Designing a minibinder for the ribonuclease P protein component

The target was the ribonuclease P protein component from Gammaproteobacteria.

Target sequence: MERPVPGQGYGFPRSHRLASPVEFRFVFEDACRSSDSWLTVLARPNSLAHPRLGLALSRKQIRKAVDRNRIKRLVRESFRLRQAQLGTIDYVVMARTPATSVNSAVLLRALEKHWLILTRRCSGSSSP

Starting binder: PSYKRRLLRQIFDEMRRHLSDDAFIEFLMIIGMFLEEYEERREEGGGEDAEEALMAALEEALEGFSEEDRRLIRREMRRFLRRLENQ

Predicted structure:
């Protein structure tokens, strides 16, 4: 993993994470959605100056921790590297069971398409 | 806010009162993954068929919940879907 360049803002601090039930609920109750065979990504504009990311990977559906941790790492890295382009939007990434067996490069390309779709779709309803 | 958003808030309020934090997040995932499929089937003219299909998928997703939580989720999900259908 490449180190971020100082001053680029590529970190993933706690302020950029959704973790509590209230934070997840905020997104789930009024989200734009983008889905494929591997991933479902939800997005809802927030009132902050930056995006946030929540990972909702079911232990009941993706039972092996190694599988959940692989997906989490891929999503977090993609989010970190694209923060400047993601807007002031809260995202929740969920994974379907097939995501556990798909090539990482394919999964990352799928995720990039979801970021693009949702950034455009969620931003289109608001005026600065 | 839309009628759908109000209904979602209502069921989320009810679930939040009864489910643990982890169980509540699992319930949110069920909504997030299955509601779109329900709405697609319903728009195809099969309201009761769409409800039964979602409830069948829900039963698979409920594996691992306590029996108390499963009863609550089943009851409240049917109520939610029927109210959503009546808009």
């Amino acid at each position: 993993m490449e180190r971020p360049v100082p001053g680029q803002g590529y970190g993933f601090p706690r302020s950029h994470r959704l973790a509590s039930p209230v934070e997840f609920r905020f997104v789930f109750e009024d989200a734009c959605r983008s889905s494929d065979s591997w991933l479902t990504v939800l997005a809802r504009p927030n009132s902050l100056a930056h995006p946030r990311l929540g990972l909702a990977l079911s232990r009941k559906q993706i039972r092996k921790a190694v599988d959940r941790n692989r997906i989490k790492r891929l999503v977090r890295e993609s989010f970190r590297l694209r923060q400047a382009q993601l807007g002031t939007i809260d995202y929740v990434v969920m994974a379907r069971t097939p995501a556990t067996s798909v090539n990482s490069a394919v999964l990352l390309r799928a995720l990039e398409k979801h970021w693009l779709i949702l950034t455009r779709r969620c931003s289109g309803s608001s005026s600065p | 806010p839309s009628y759908k958003r109000r209904l979602l808030r209502q069921i989320f309020d009810e679930m939040r009162r009864h489910l643990s934090d982890d169980a509540f997040i699992e319930f949110l995932m069920i909504i997030g993954m299955f509601l779109e499929e329900y709405e697609e089937r319903r728009e195809e003219g099969g309201g009761e068929d769409a409800e039964e299909a979602l409830m069948a998928a829900l039963e698979e997703a409920l594996e691992g919940f306590s029996e108390e939580d499963r009863r609550l989720i089943r009851r409240e999900m049917r109520r939610f879907l029927r109210r959503l259908e009546n808009q």

All structures and binding effects here were computed rather than measured, and could be mistaken.

1. With Glu26→Asp + Met29→Ile + Gly46→Ser, the binder was predicted to hold the target less firmly than the starting design did. In binder helix 2, the shorter Asp26 gave up a hydrogen bond to target Ser58, and Ile29 kept target Ala56, Ser58 and Met94 but missed Leu57. Binder Met33 also left target Met94, while loop position 46 stayed out of contact. No single change could be blamed, and the starting design remained the current lead.

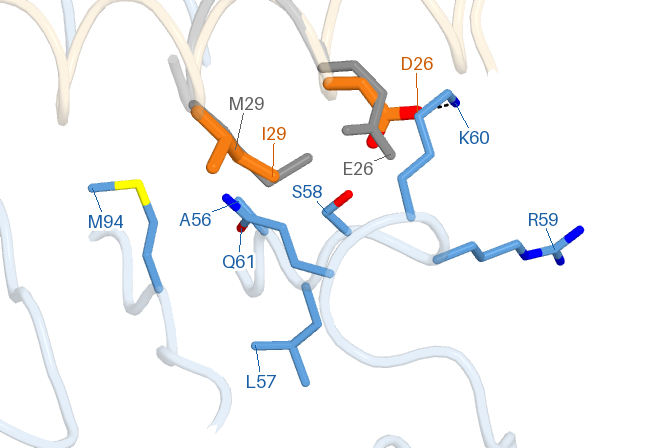
Met29→Ile and Glu26→Asp near target Ala56, Leu57, Ser58 and Met94, with old side chains in gray, new ones in orange and target residues in blue. In every panel, a dashed line is a polar contact in that particular model; the text goes by what most predictions agree on, which may be fewer bonds.

2. Relative to the current lead, Leu8→Lys seemed in the prediction to leave complex formation unaffected. In helix 1, lysine rested against target Glu29 as leucine had, without forming a salt bridge. Its long hydrocarbon stem probably substituted for leucine. The change was not kept.

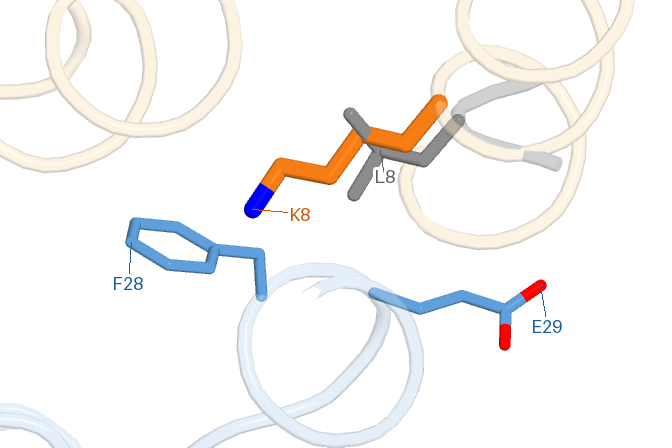
Leu8→Lys beside target Phe28 and Glu29.

3. For Asp13→Leu + Arg16→Lys + Met33→Leu, predicted affinity stayed about level. In helix 1, Leu13 traded a salt bridge with target Arg25 for packing against it, and Lys16 moved closer to target Pro21. In helix 2, Leu33 kept target Met94 and added packing and a backbone hydrogen bond with Arg96. Gains and losses may have cancelled, and the lead stood.

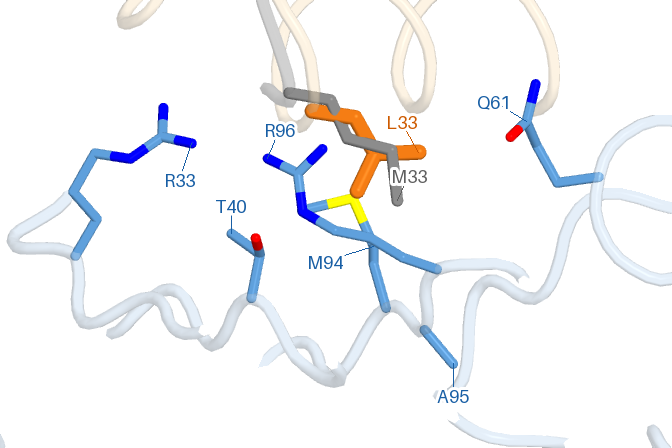
Met33→Leu near target Met94 and Arg96.

4. With Arg5→Thr + Ala57→Asn, the modelled binder held the target more firmly. Arg5, in helix 1, had formed a salt bridge with target Asp30 but lay near the like charge of target Arg44. Neutral Thr5 still touched Asp30 and hydrogen-bonded to the backbone of target Glu29. Binder Glu36 exchanged its salt bridge with target Arg33 for hydrogen bonds to Ser35 and Thr40, and binder Gly32 lost a backbone hydrogen bond to Arg33. Reduced repulsion may have helped, although Asn57, away from the interface in helix 3, could also have contributed. Both changes entered the lead.

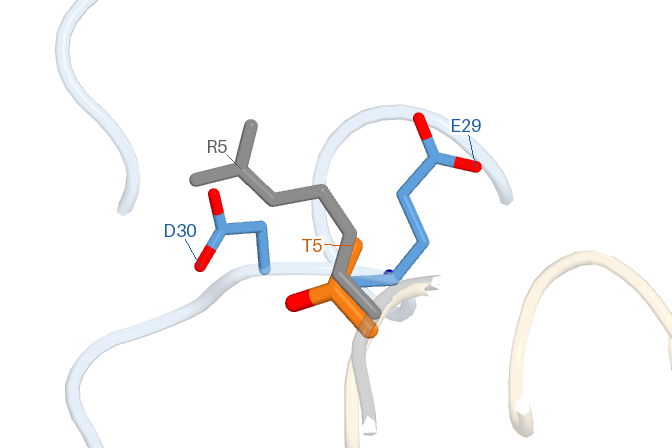
Arg5→Thr beside target Glu29 and Asp30.

5. Against the new lead, Leu28→Val + Ala61→His appeared to strongly disfavor the modelled complex. Leu28, in helix 2, had reached target Phe24, Arg25 and Phe28, whereas valine reached only Phe28. His61, in helix 3, merely grazed target Lys60 and Gln61. Valine is shorter and less suited to helices, so it plausibly underfilled this largely nonpolar patch. Neither change was retained.

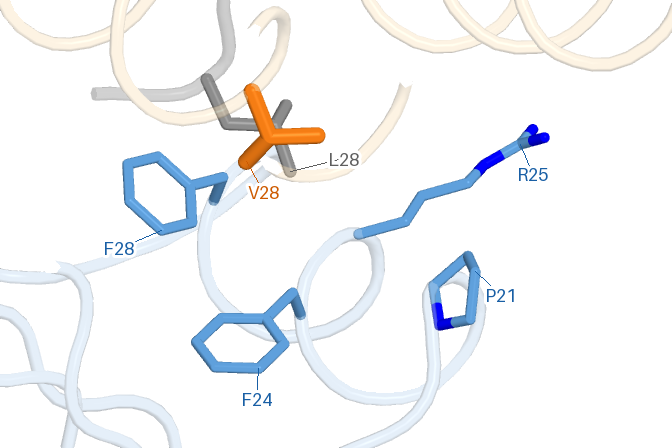
Leu28→Val facing target Phe24, Arg25 and Phe28.

6. For Leu8→Val + Leu28→Gln + Met29→Phe, predicted affinity fell steeply. Val8 still touched target Glu29, but Gln28 lost target Arg25 and set a polar amide against two aromatic rings. Rigid Phe29 kept target Ser58 and Met94 and reached Gln61, while losing Ala56 and Leu57. Binder Phe12 and Asp21 also lost contacts, suggesting a wider disturbance of the fit. The lead was unchanged.

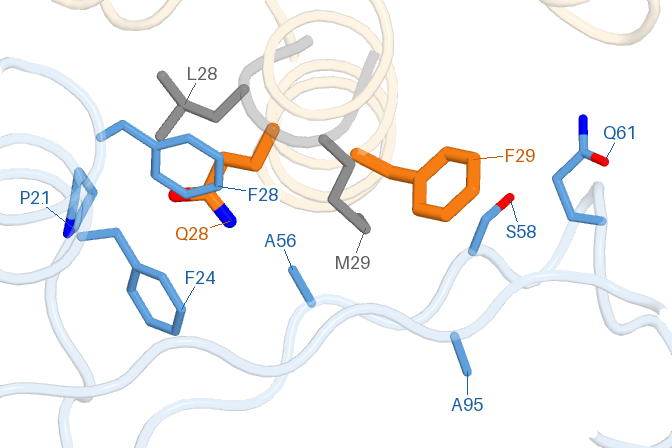
Met29→Phe and Leu28→Gln near target Phe24, Phe28, Ala56 and Ser58.

7. With Leu8→Lys + Arg9→Gln + Arg16→Gln, all in helix 1, the binder was expected to grip the target more firmly. Lys8 now hydrogen-bonded to the backbone of target Phe28. Gln9 gave up a salt bridge with target Glu29 but kept the packing, escaped the like charge of target Arg44 and made a backbone hydrogen bond with target Arg25. Gln16 hydrogen-bonded to Arg25, which the old arginine had only brushed. Binder Glu36 lost its hydrogen bonds to target Ser35 and Thr40. Since Lys8 alone had made little difference earlier, removing arginines opposite target arginines was a plausible source of the gain. All three changes were carried forward.

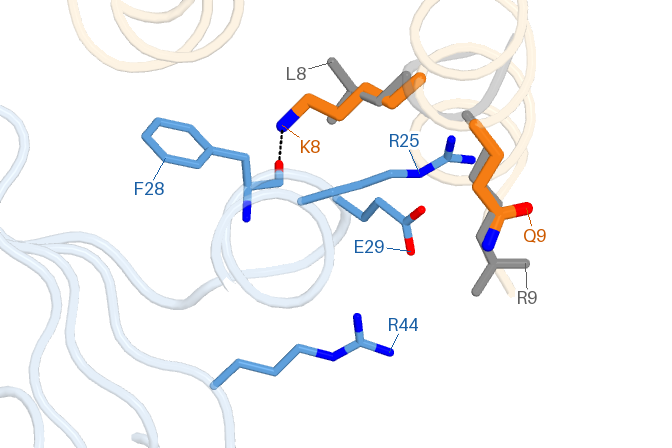
Arg9→Gln and Leu8→Lys near target Arg25, Phe28, Glu29 and Arg44.

8. Compared with that lead, Gln9→Asn + Ile25→Ser + Glu26→Arg seemed to weigh heavily against the predicted complex. No reliable binding arrangement emerged, so the new contacts were unknown. Small, polar Ser25 would poorly replace an isoleucine that had covered target Pro21 and Phe24, and Arg26 would bring positive charge toward target Arg59. Asn9 also shortened a side chain that had leaned on target Glu29. The set was discarded.

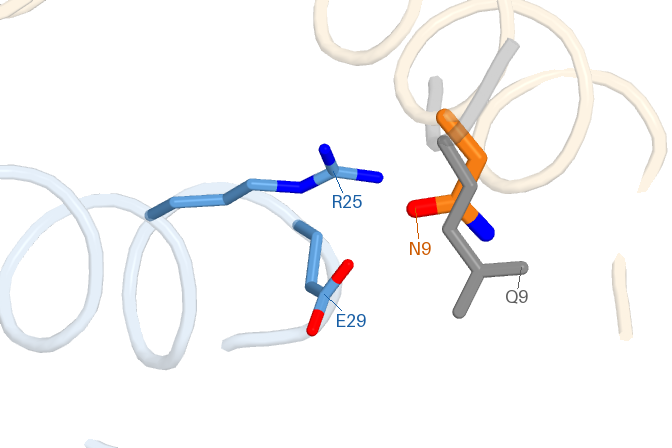
Gln9→Asn with target Arg25 and Glu29.

9. For Gln9→His + Phe12→Arg + Phe24→Gln, computed affinity dropped sharply, and again the binder could not be placed with confidence. Binder Phe12 had lain against target Arg25, Phe28 and Glu29, and binder Phe24 against target Pro21 and Arg25. Losing both rings probably removed much buried surface, while Arg12 would face a like charge. The part played by His9 could not be separated, and the lead stayed.

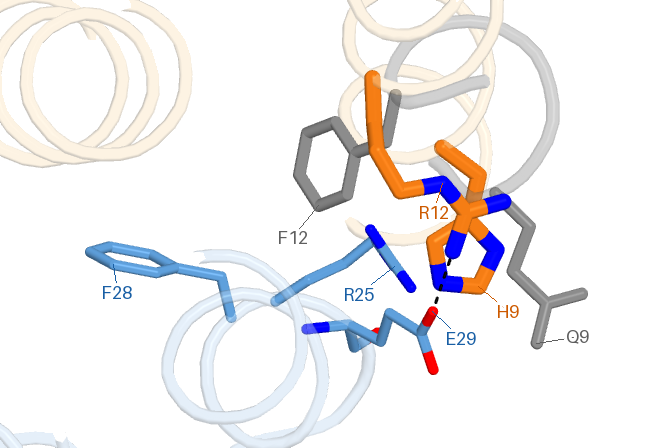
Phe12→Arg and Gln9→His with target Arg25, Phe28 and Glu29.

10. With Phe24→Trp + Leu28→Tyr, the binder was predicted to hold the target far less firmly. The model gave no trustworthy complex to inspect. Both helix 2 residues had nestled against the target helix running from Pro21 to Glu29, and the larger rings may have crowded it. Neither was adopted.

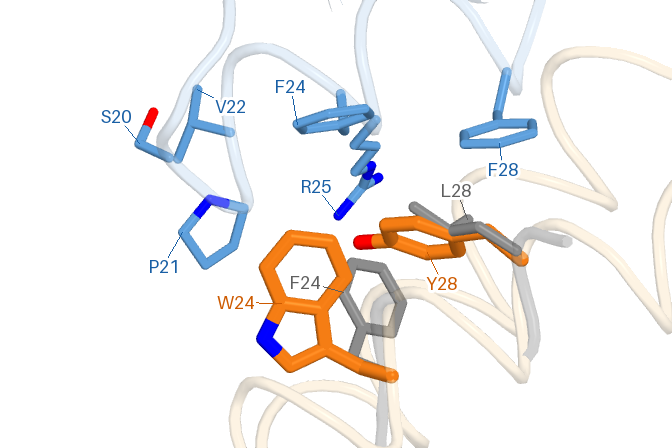
Leu28→Tyr and Phe24→Trp with target Pro21, Phe24, Arg25 and Phe28.

11. Relative to the current lead, Gly32→Ala seemed to favor complex formation in the prediction. The glycine's contact in that lead was a backbone hydrogen bond to target Arg33, whereas alanine packed against target Phe28 and Met94. The added methyl group probably filled a small nonpolar gap, and alanine may also have steadied helix 2. Made alone, this change could take the credit, and it joined the lead.

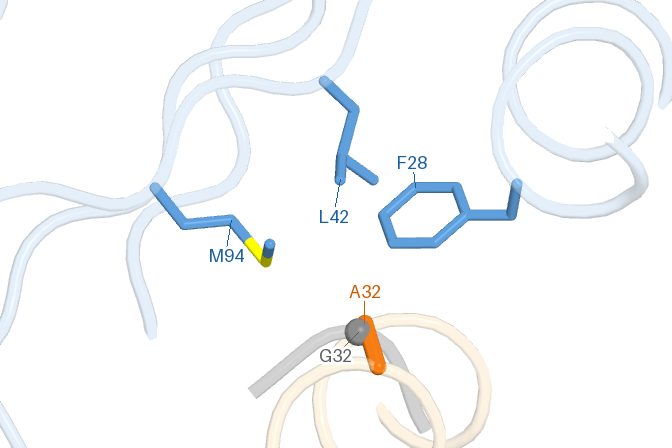
Gly32→Ala near target Phe28, Leu42 and Met94.

12. For Gln9→Lys + Glu26→Asp + Met29→Val, predicted affinity was essentially flat. Lys9 reproduced glutamine's contacts with target Arg25 and Glu29. Asp26 lost the hydrogen bond to target Ser58, and Val29 kept target Ala56 and Met94 while releasing Leu57 and Ser58. Those loop contacts appeared dispensable in this combination, but the lead was not replaced.

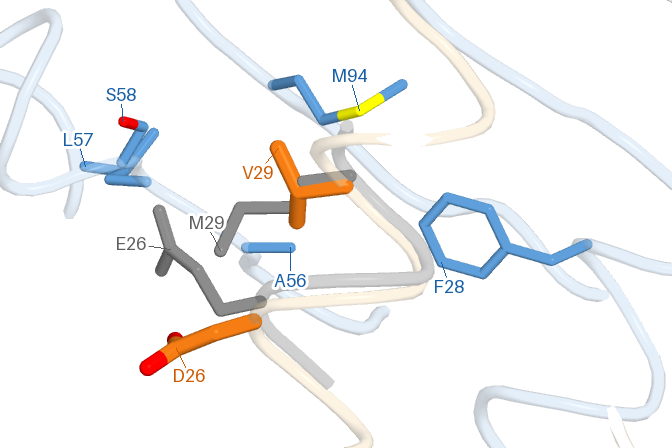
Met29→Val and Glu26→Asp near target Ala56, Leu57, Ser58 and Met94.

13. With Glu26→Asp + Glu36→Asp, the modelled binder held the target less firmly. In the current lead, Glu36 of helix 2 packed against target Arg33, hydrogen-bonded to Ser35 and Thr40, and formed a salt bridge with Arg96. Asp36 only skimmed Arg33 and Ser35, and Asp26 again lost target Ser58. Because Asp26 had been tolerated in the previous step, position 36 was the likelier cause. Both glutamates stayed.

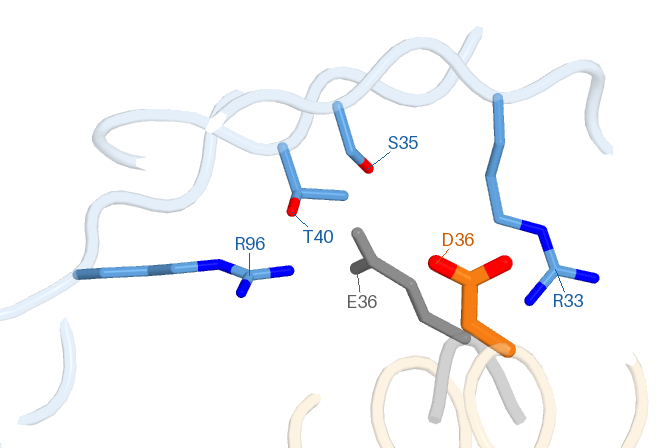
Glu36→Asp facing target Arg33, Ser35, Thr40 and Arg96.

14. Set against the lead, Lys4→Arg + Glu36→Asp + Arg42→Ala appeared to disfavor the computed complex. This time Asp36 kept all of glutamate's partners and added a salt bridge with target Arg33, while binder positions 4 and 42 had no stable contact before or after. The contacts did not explain the decline. Aspartate's weaker tendency to form helices was one possibility that fitted both Asp36 designs. The changes were dropped.

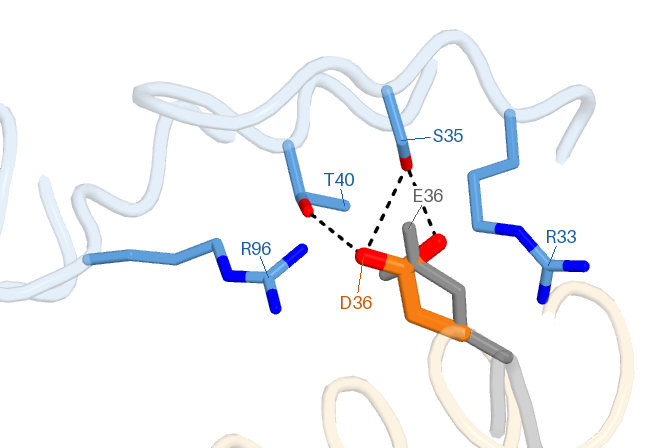
Glu36→Asp among target Arg33, Ser35, Thr40 and Arg96.

15. For Gln9→Lys + Glu26→Asp, expected affinity held about steady. Lys9 again preserved the contacts with target Arg25 and Glu29, and Asp26 again let go of target Ser58. This pair differed from step 12 only in retaining Met29, so valine and methionine seemed to serve about equally there. The lead was kept.

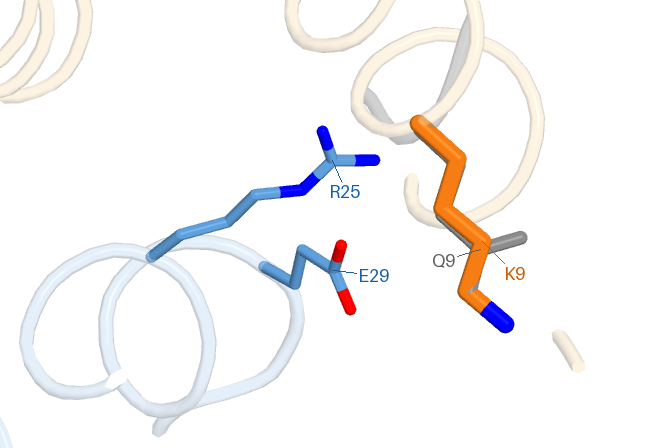
Gln9→Lys beside target Arg25 and Glu29.

16. With Leu28→Gln + Glu63→Gln, the binder was predicted to hold the target less firmly. Gln28 kept leucine's packing partners and added hydrogen bonds to the backbone of target Pro21 and Arg25. However, binder Ala32 lost target Met94, and Gln63, in a loop, drew back from target Lys60. The hydrogen bonds may not have repaid the cost of burying an amide, although the lost charge at position 63 could also have mattered. Neither change was kept.

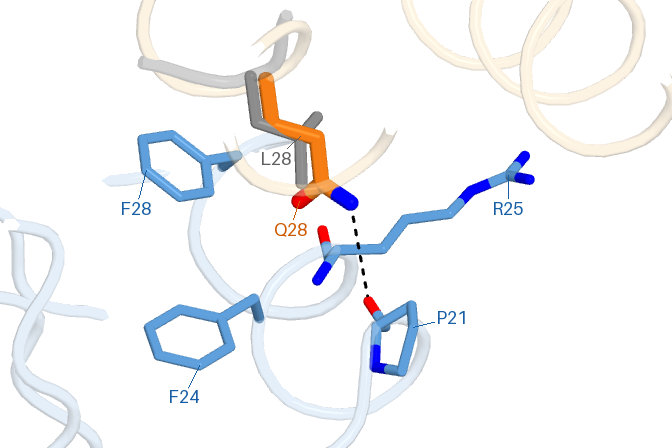
Leu28→Gln facing target Pro21, Phe24, Arg25 and Phe28.

The best design was the lead from step 11, carrying Arg5→Thr + Leu8→Lys + Arg9→Gln + Arg16→Gln + Gly32→Ala + Ala57→Asn. It had a confidently modelled interface and was predicted to bind far better than the starting design.

Final binder: PSYKTRLKQQIFDEMQRHLSDDAFIEFLMIIAMFLEEYEERREEGGGEDAEEALMANLEEALEGFSEEDRRLIRREMRRFLRRLENQ

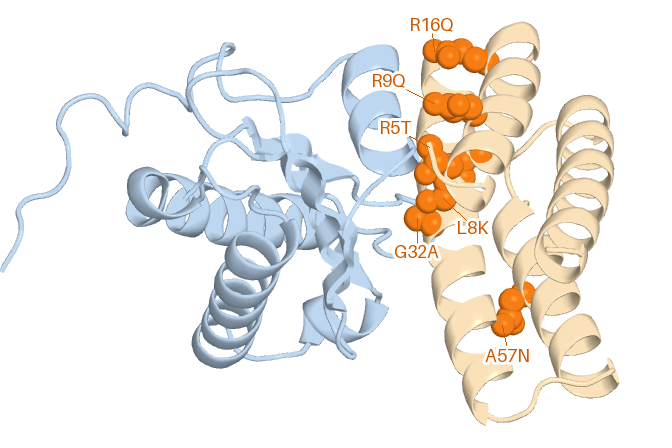
The whole final complex, with the target in pale blue, the binder in pale orange and side chains that differ from the start as orange spheres.

The predictions favored a closely fitted nonpolar core of binder Phe12, Phe24, Ile25 and Leu28 over target Pro21, Phe24, Arg25 and Phe28. Every design that made this core smaller, bulkier or more polar fared worse, though always with several changes at once. Beside it, they favored alanine at binder position 32 against target Phe28 and Met94, with methionine or valine at position 29.

Around the core, the models preferred neutral hydrogen-bonding residues to arginine at binder positions 5, 9 and 16, although lysine was tolerated at 9. They also favored glutamate at binder position 36, facing target Arg33, Ser35, Thr40 and Arg96, while the hydrogen bond from binder Glu26 to target Ser58 appeared optional. The features to avoid, on these predictions, were arginines near the target's own, aspartate at position 36, and polar or ill-fitting side chains in the core.